The target is a copper homeostasis protein from Gallibacterium, possibly a single domain of it: MKKLNYLFALLAAGTLIGCQQTTTATDNHAAVVGQYQGTLPCADCEGIKTSLSLNEDKSFNLTSEYLGKKDATFTENGIYTIANQVITLNTPASGEKSYYKITPKGLAVSDEQGTINSGENAADYILQKQ

The starting design is a 79-residue minibinder: SSKKIVEKLEKLFQKLKELLEKDLNSKAFYRKFQKFQFKFHLLIDIYGPDKFEKYEKKFEKIFEKFEKKIEKKLKKKKD

Modelled complex:
Amino acid sequence: MKKLNYLFALLAAGTLIGCQQTTTATDNHAAVVGQYQGTLPCADCEGIKTSLSLNEDKSFNLTSEYLGKKDATFTENGIYTIANQVITLNTPASGEKSYYKITPKGLAVSDEQGTINSGENAADYILQKQ
Amino acid sequence: SSKKIVEKLEKLFQKLKELLEKDLNSKAFYRKFQKFQFKFHLLIDIYGPDKFEKYEKKFEKIFEKFEKKIEKKLKKKKD
């Protein structure tokens, strides 16, 4: 199943990421402004080097670099909102939304309800605050 | 429930079908197809690969229906 194997090729990348601050209790507002980075899983490349800026004026900037692919760096800009510890990025140019659950370890990529990966691959979906 | 992952994946493939009907250049299609692939794996990881396992052949068959169109859209066509 060559082509479907692209969809299943992401096995656990097994990287333990230590939490920088184990005692920090953050509220939804003050703790989210800042810059976040991580390398997210990619089925047909070496990873997605992701940089997310959440600005105080509720704008965001997102850069995604598909490692091992030529000319595959993309930027998105728009407005973010926060509800129930889920950050929603709204990209007006496309009408697309993406979701991040606020966690002590950083921003975890989630579904629209804030459901995150809690298994052995959970760390692969974290953007850490810089 | 195991039905929840199936419903979310069916919606995702419906979005892929709609994407394939659009007239996008290969770079724009690549970006949106990468988002599809990312979300496909994200949903499996969120809900558990064990719950997906019994539906794997179902979605493999659905994906095969789009495979050639996806490859054609991914061809580099820059002038």
């Amino acid at each position: 199943m060559k082509k479907l194997n692209y969809l299943f090729a992401l096995l656990a990348a097994g990287t333990l990421i230590g939490c920088q601050q184990t005692t920090t209790a953050t509220d939804n507002h003050a703790a989210v402004v800042g810059q976040y980075q991580g390398t997210l899983p990619c089925a047909d490349c070496e990873g997605i080097k992701t940089s997310l800026s959440l600005n105080e004026d509720k704008s965001f900037n997102l850069t995604s670099e598909y490692l091992g692919k030529k000319d595959a760096t993309f930027t998105e800009n728009g407005i973010y909102t926060i509800a129930n510890q889920v950050i929603t990025l709204n990209t007006p140019a496309s009408g697309e939304k993406s979701y991040y659950k606020i966690t002590p370890k950083g921003l975890a990529v989630s579904d629209e309800q804030g459901t995150i990966n809690s298994g052995e691959n959970a760390a692969d979906y974290i953007l850490q605050k810089q | 429930s195991s039905k929840k992952i199936v419903e979310k994946l069916e919606k995702l493939f419906q979005k892929l079908k709609e994407l394939l009907e659009k007239d996008l250049n290969s770079k724009a299609f690549y970006r949106k197809f990468q988002k599809f692939q990312f979300k496909f794996h994200l949903l499996i990881d969120i809900y558990g690969p064990d719950k997906f396992e019994k539906y794997e052949k179902k979605f493999e068959k659905i994906f095969e229906k789009f495979e050639k169109k996806i490859e054609k859209k991914l061809k580099k066509k820059k002038d």

The binder rests mainly on its second helix. Its K27, Y30, R31 and Q34 meet the target strands carrying Y66, F74 and E76, while its K32 and K35 pair with target glutamates. Further along, binder F38, L42, D45, I46 and Y47 cover target L40, V109, Y125 and the loop from S110 to I116. From the first helix, K8 reaches target Q113.

All structures and binding effects here are computed, and none is measured. Each design mutates the parent, the best binder so far.

## Design 1

Problem: Does F40->M favour predicted binding or disfavour it?

Solution: It strongly disfavours it. F40, in the second helix, has no stable contact with the target, yet methionine leaves the binder without a reliable pose. Contacts do not explain this, though the ring may support the binder's own fold.

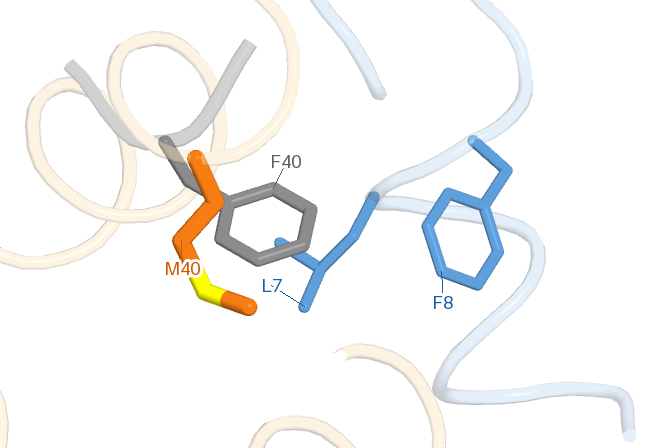
F40->M overlaid on the parent's pose, with the old side chain gray, the new one orange, and target L7 and F8 blue. Throughout, dashed lines are the polar contacts of just the one model drawn; the text counts only contacts that most of the models share.

## Design 2

Problem: Is this binder improved by I46->V?

Solution: It appears not; predicted binding worsens sharply. I46 nestles against target S110, T115 and I116, and with valine no dependable placement emerges. Being one carbon shorter, valine may underfill this spot.

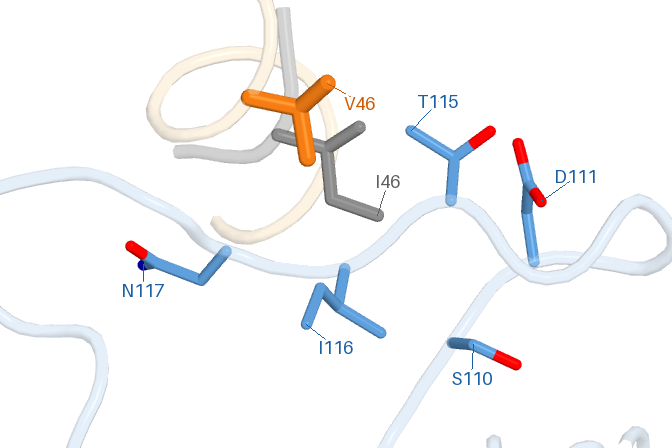
I46->V beside target S110, D111, T115, I116 and N117.

## Design 3

Problem: Does Y47->W strengthen predicted binding?

Solution: No, it gets much weaker. Y47 hydrogen bonds to target D111, whereas the tryptophan variant has no trustworthy pose. The larger ring lacks a hydroxyl and probably cannot present its own donor in the same place.

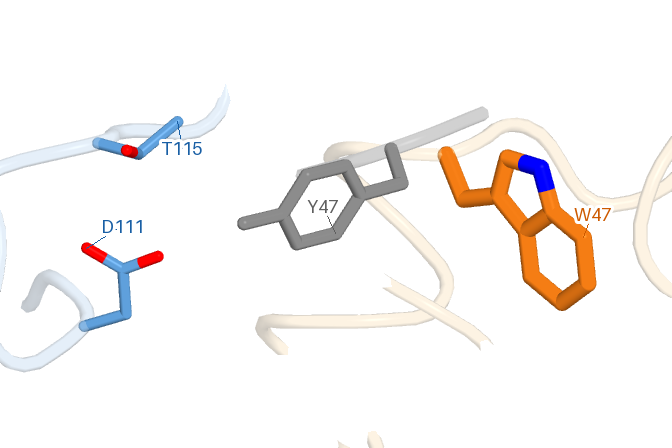
Y47->W overlaid on the parent's pose, near target D111 and T115.

## Design 4

Problem: Does H41->G help or hinder modelled binding?

Solution: It hinders it. H41 only grazes target A43 and Y125, and glycine keeps just the faint touch on Y125. With so little contact lost, the cost may come from glycine's tendency to destabilise a helix.

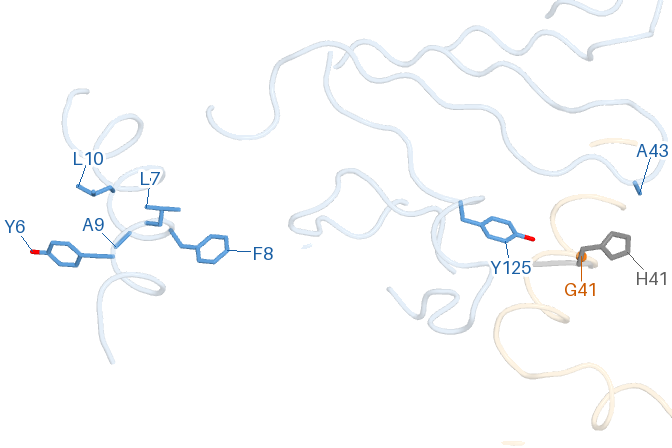
H41->G with target A43, Y125 and the stretch from Y6 to L10.

## Design 5

Problem: Is the binder improved by K27->R?

Solution: It appears so; predicted binding improves. K27 leans on target F74. Arginine keeps that contact, lies against target D71, forms a salt bridge with it, and hydrogen bonds to the backbone of D71 and T73. Its broad guanidinium group can serve several acceptors at once, which likely explains the gain. R27 is carried forward.

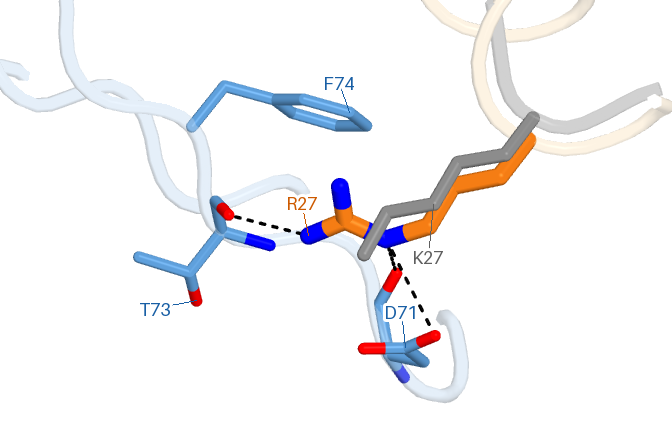
K27->R beside target D71, T73 and F74.

## Design 6

Problem: Does F33->M strengthen binding in the prediction?

Solution: No, it weakens greatly, and the binder's placement becomes uncertain. F33 makes no lasting target contact, so the interface offers no explanation. Like F40, it may brace the binder internally.

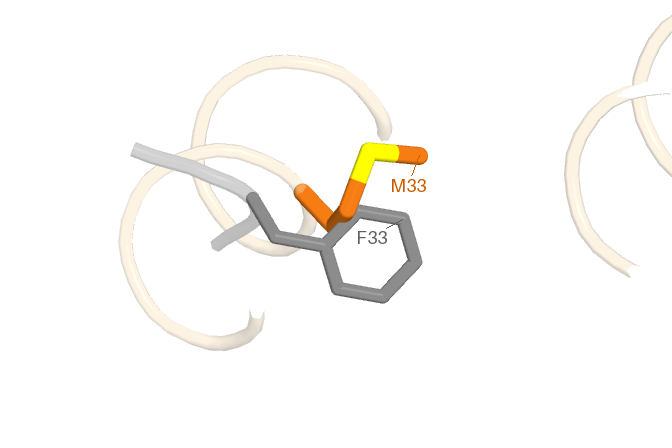
F33->M overlaid on the parent's pose, with no target residue close enough to draw.

## Design 7

Problem: Does I46->K favour or disfavour computed binding?

Solution: It heavily disfavours it. Isoleucine's fit against target S110, T115 and I116 gives way to an unresolved pose. A flexible, charged lysine is probably a poor substitute for a compact hydrophobic group, even with target D111 nearby.

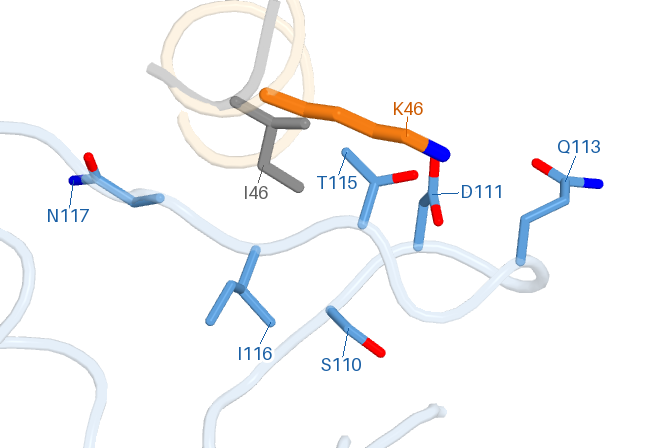
I46->K overlaid on the parent's pose, near target S110, D111, Q113, T115, I116 and N117.

## Design 8

Problem: Is the binder improved by Y47->N?

Solution: It appears not; expected binding falls steeply, and no convincing pose remains. Asparagine can donate a hydrogen bond, but it is likely too short to reach target D111 as tyrosine does.

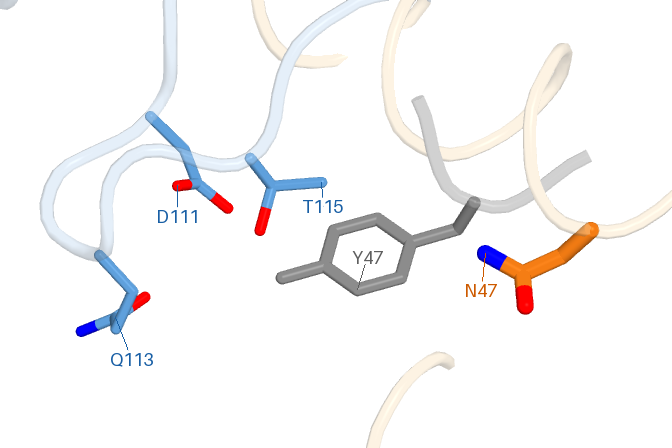
Y47->N near target D111, Q113 and T115.

## Design 9

Problem: Does I46->V strengthen predicted binding now that the parent carries R27?

Solution: No, it again gets much weaker. The binder cannot be placed reliably, so R27's added bonds evidently do not compensate for trimming the side chain that meets target S110, T115 and I116.

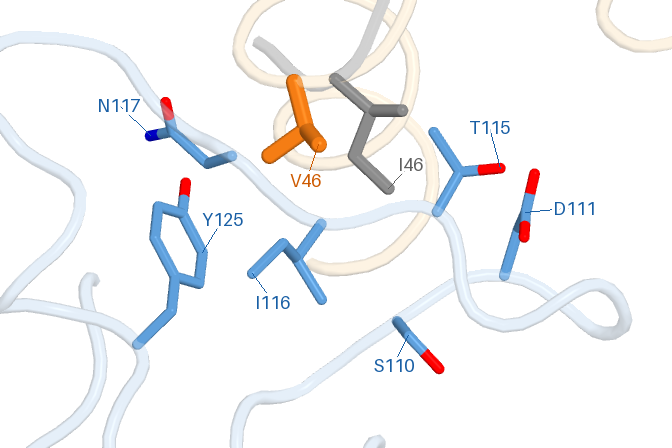
I46->V overlaid on the parent's pose, near target S110, D111, T115, I116, N117 and Y125.

## Design 10

Problem: Does R31->H favour modelled binding or disfavour it?

Solution: It favours it. R31 hydrogen bonds to target Y66, rests on F74 and forms a salt bridge with E76. Histidine gives up both polar links and sits against all three residues, while binder K8 gains a salt bridge to target D111. A compact ring may suit this partly aromatic surface, though the distant bridge could also contribute. H31 joins R27 in the parent.

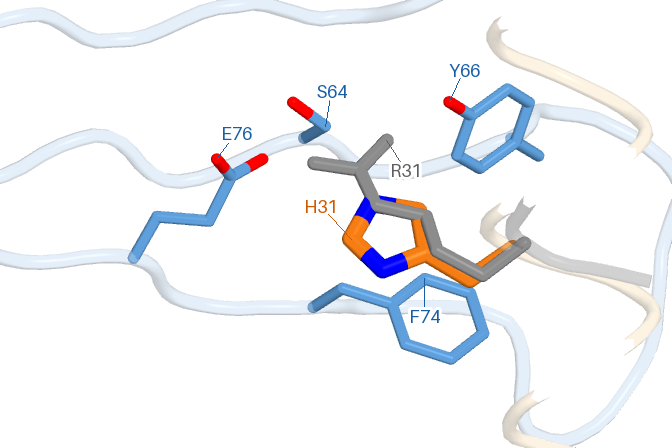
R31->H beside target S64, Y66, F74 and E76.

## Design 11

Problem: Is the binder improved by Y47->F?

Solution: It appears not; predicted binding worsens. Removing just the hydroxyl removes the hydrogen bond to target D111, and the remaining ring finds no steady partner. This points to the hydroxyl itself as useful.

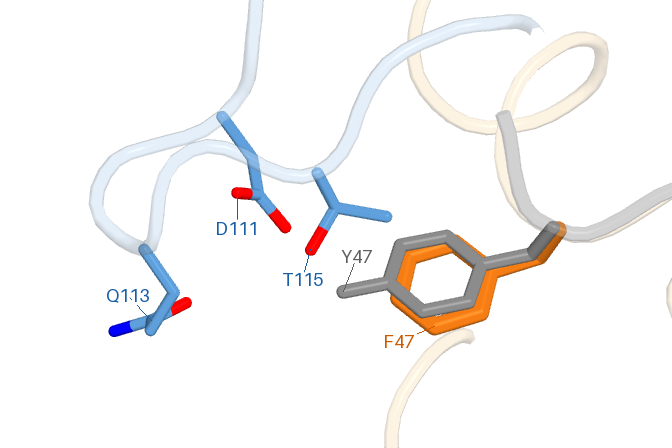
Y47->F near target D111, Q113 and T115.

## Design 12

Problem: Does Q34->H strengthen computed binding?

Solution: No, it gets weaker. Glutamine hydrogen bonds to target D44 and lies against Y66. Histidine does both and also presses on D44, so the contacts do not account for the decline.

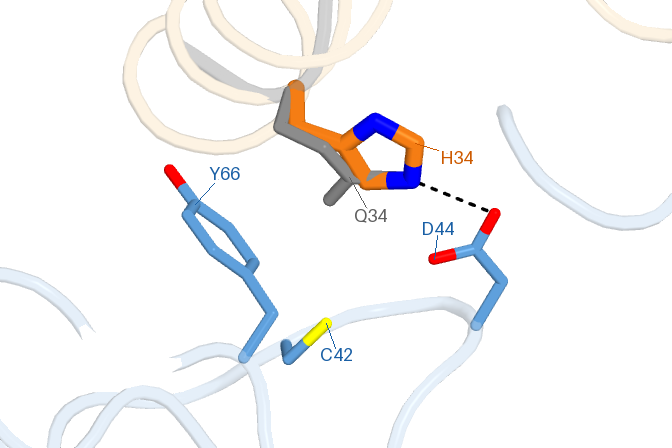
Q34->H beside target C42, D44 and Y66, with the parent overlaid on the new pose.

## Design 13

Problem: Does K77->E help or hinder predicted binding?

Solution: Neither, it seems. Position 77 lies in the binder's tail, and neither residue engages the target consistently. Elsewhere, target E96 trades its salt bridges with binder K32 and K35 for one with K15 and a contact with F36, while binder F38 picks up target I48. These shifts may offset one another. The parent keeps K77.

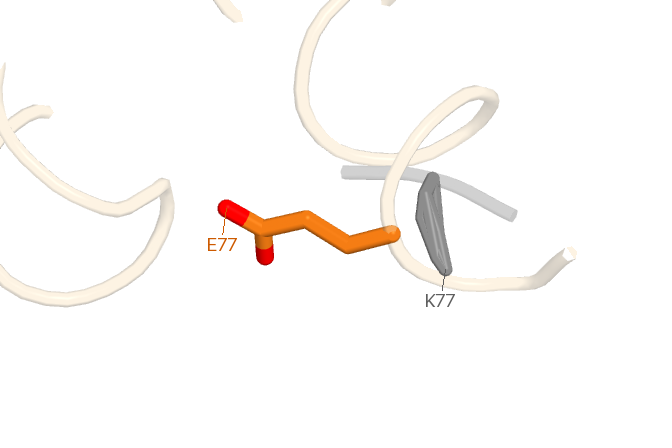
K77->E with the parent overlaid on the new pose and no target residue close enough to draw.

## Design 14

Problem: Is the binder improved by I46->V with both R27 and H31 present?

Solution: It appears not; modelled binding worsens, though a pose survives this time. Valine still meets target T115 and I116 but loses S110, and binder D45 stops resting against target Y125. This supports the idea that isoleucine's extra carbon completes the fit.

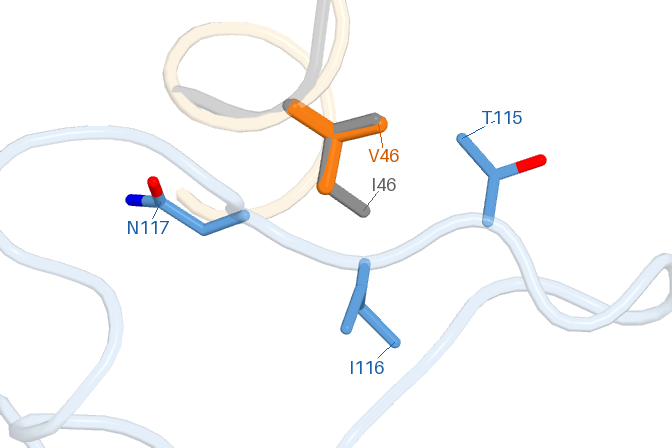
I46->V beside target T115, I116 and N117, with the parent overlaid on the new pose.

## Design 15

Problem: Does Y47->D strengthen predicted binding?

Solution: No, it gets far weaker, with no credible pose. Aspartate replaces the hydrogen bond donor facing target D111 with a short, negative side chain that would tend to repel it.

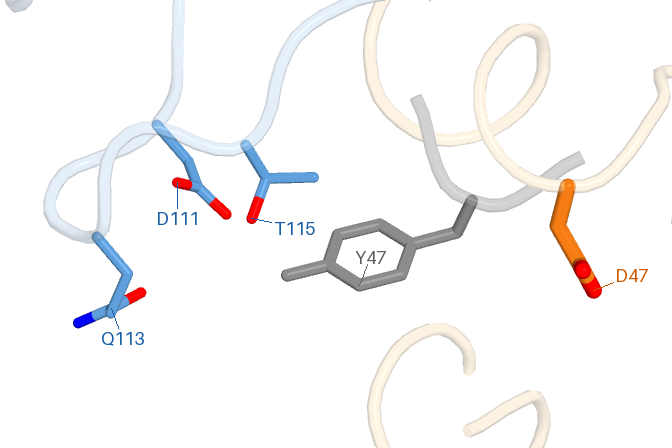
Y47->D near target D111, Q113 and T115.

## Design 16

Problem: Does F38->I favour or disfavour expected binding?

Solution: It strongly disfavours it. F38 sits against target L40, V109 and Y125, whereas isoleucine merely brushes L40, P41 and I48. Binder Y30 moves from target F74 to D44 and Y66, and the links from binder K8 to D111 and binder H31 to E76 disappear. The smaller, branched side chain probably cannot span this hydrophobic patch, letting the interface shift.

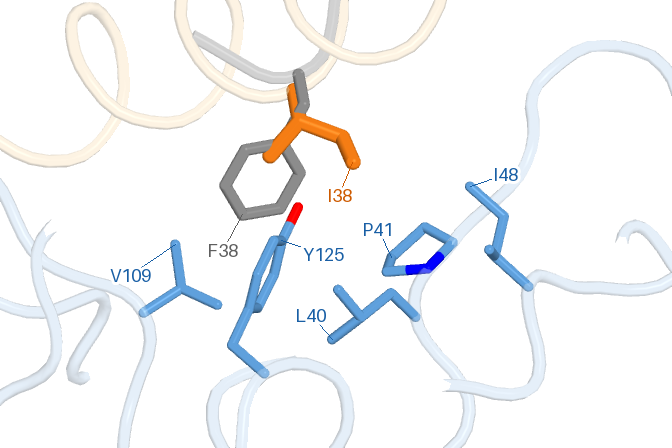
F38->I among target L40, P41, I48, V109 and Y125, with the parent overlaid on the new pose.

## Design 17

Problem: Is the binder improved by Q37->Y?

Solution: It appears not; predicted binding worsens greatly. In this parent Q37 only skims target A43 and D44, and tyrosine presses on both. Binder Y30 and Y47 gain contacts with target K69 and T115 respectively, but K8 loses its bridge to D111 and I46 loses S110. The bulky ring may nudge the helix out of its seat.

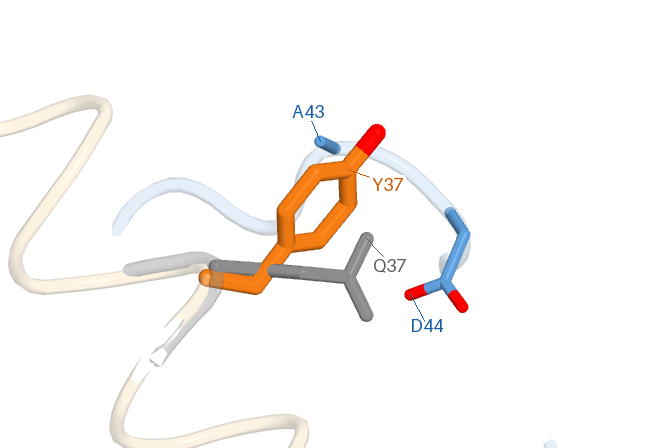
Q37->Y beside target A43 and D44.

## What this target wants

The best design carries K27->R/R31->H and is predicted to bind far better than the start, with a confidently modelled interface: SSKKIVEKLEKLFQKLKELLEKDLNSRAFYHKFQKFQFKFHLLIDIYGPDKFEKYEKKFEKIFEKFEKKIEKKLKKKKD

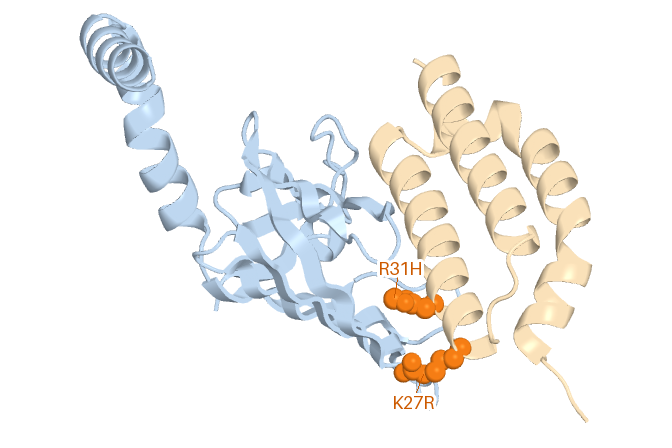
The final complex, with the target pale blue, the binder pale orange, and the side chains that differ from the start as orange spheres.

The predictions favour arginine at binder position 27, for target D71 and the nearby backbone, and histidine at 31, against target Y66, F74 and E76. They favour phenylalanine at 38 for the patch of L40, V109 and Y125, isoleucine at 46 against the S110 to I116 loop, and tyrosine at 47, whose hydroxyl reaches D111. Binder K8, Y30, K32, K35, L42 and D45 complete the modelled interface, but their individual worth is untested.

The predictions also favour keeping glutamine at 34 and 37, where the rings tried add contact yet fare worse. They weigh against shortening or charging position 46, placing glycine at 41, and swapping F33 or F40 for methionine, even though those two phenylalanines make no steady contact with the target.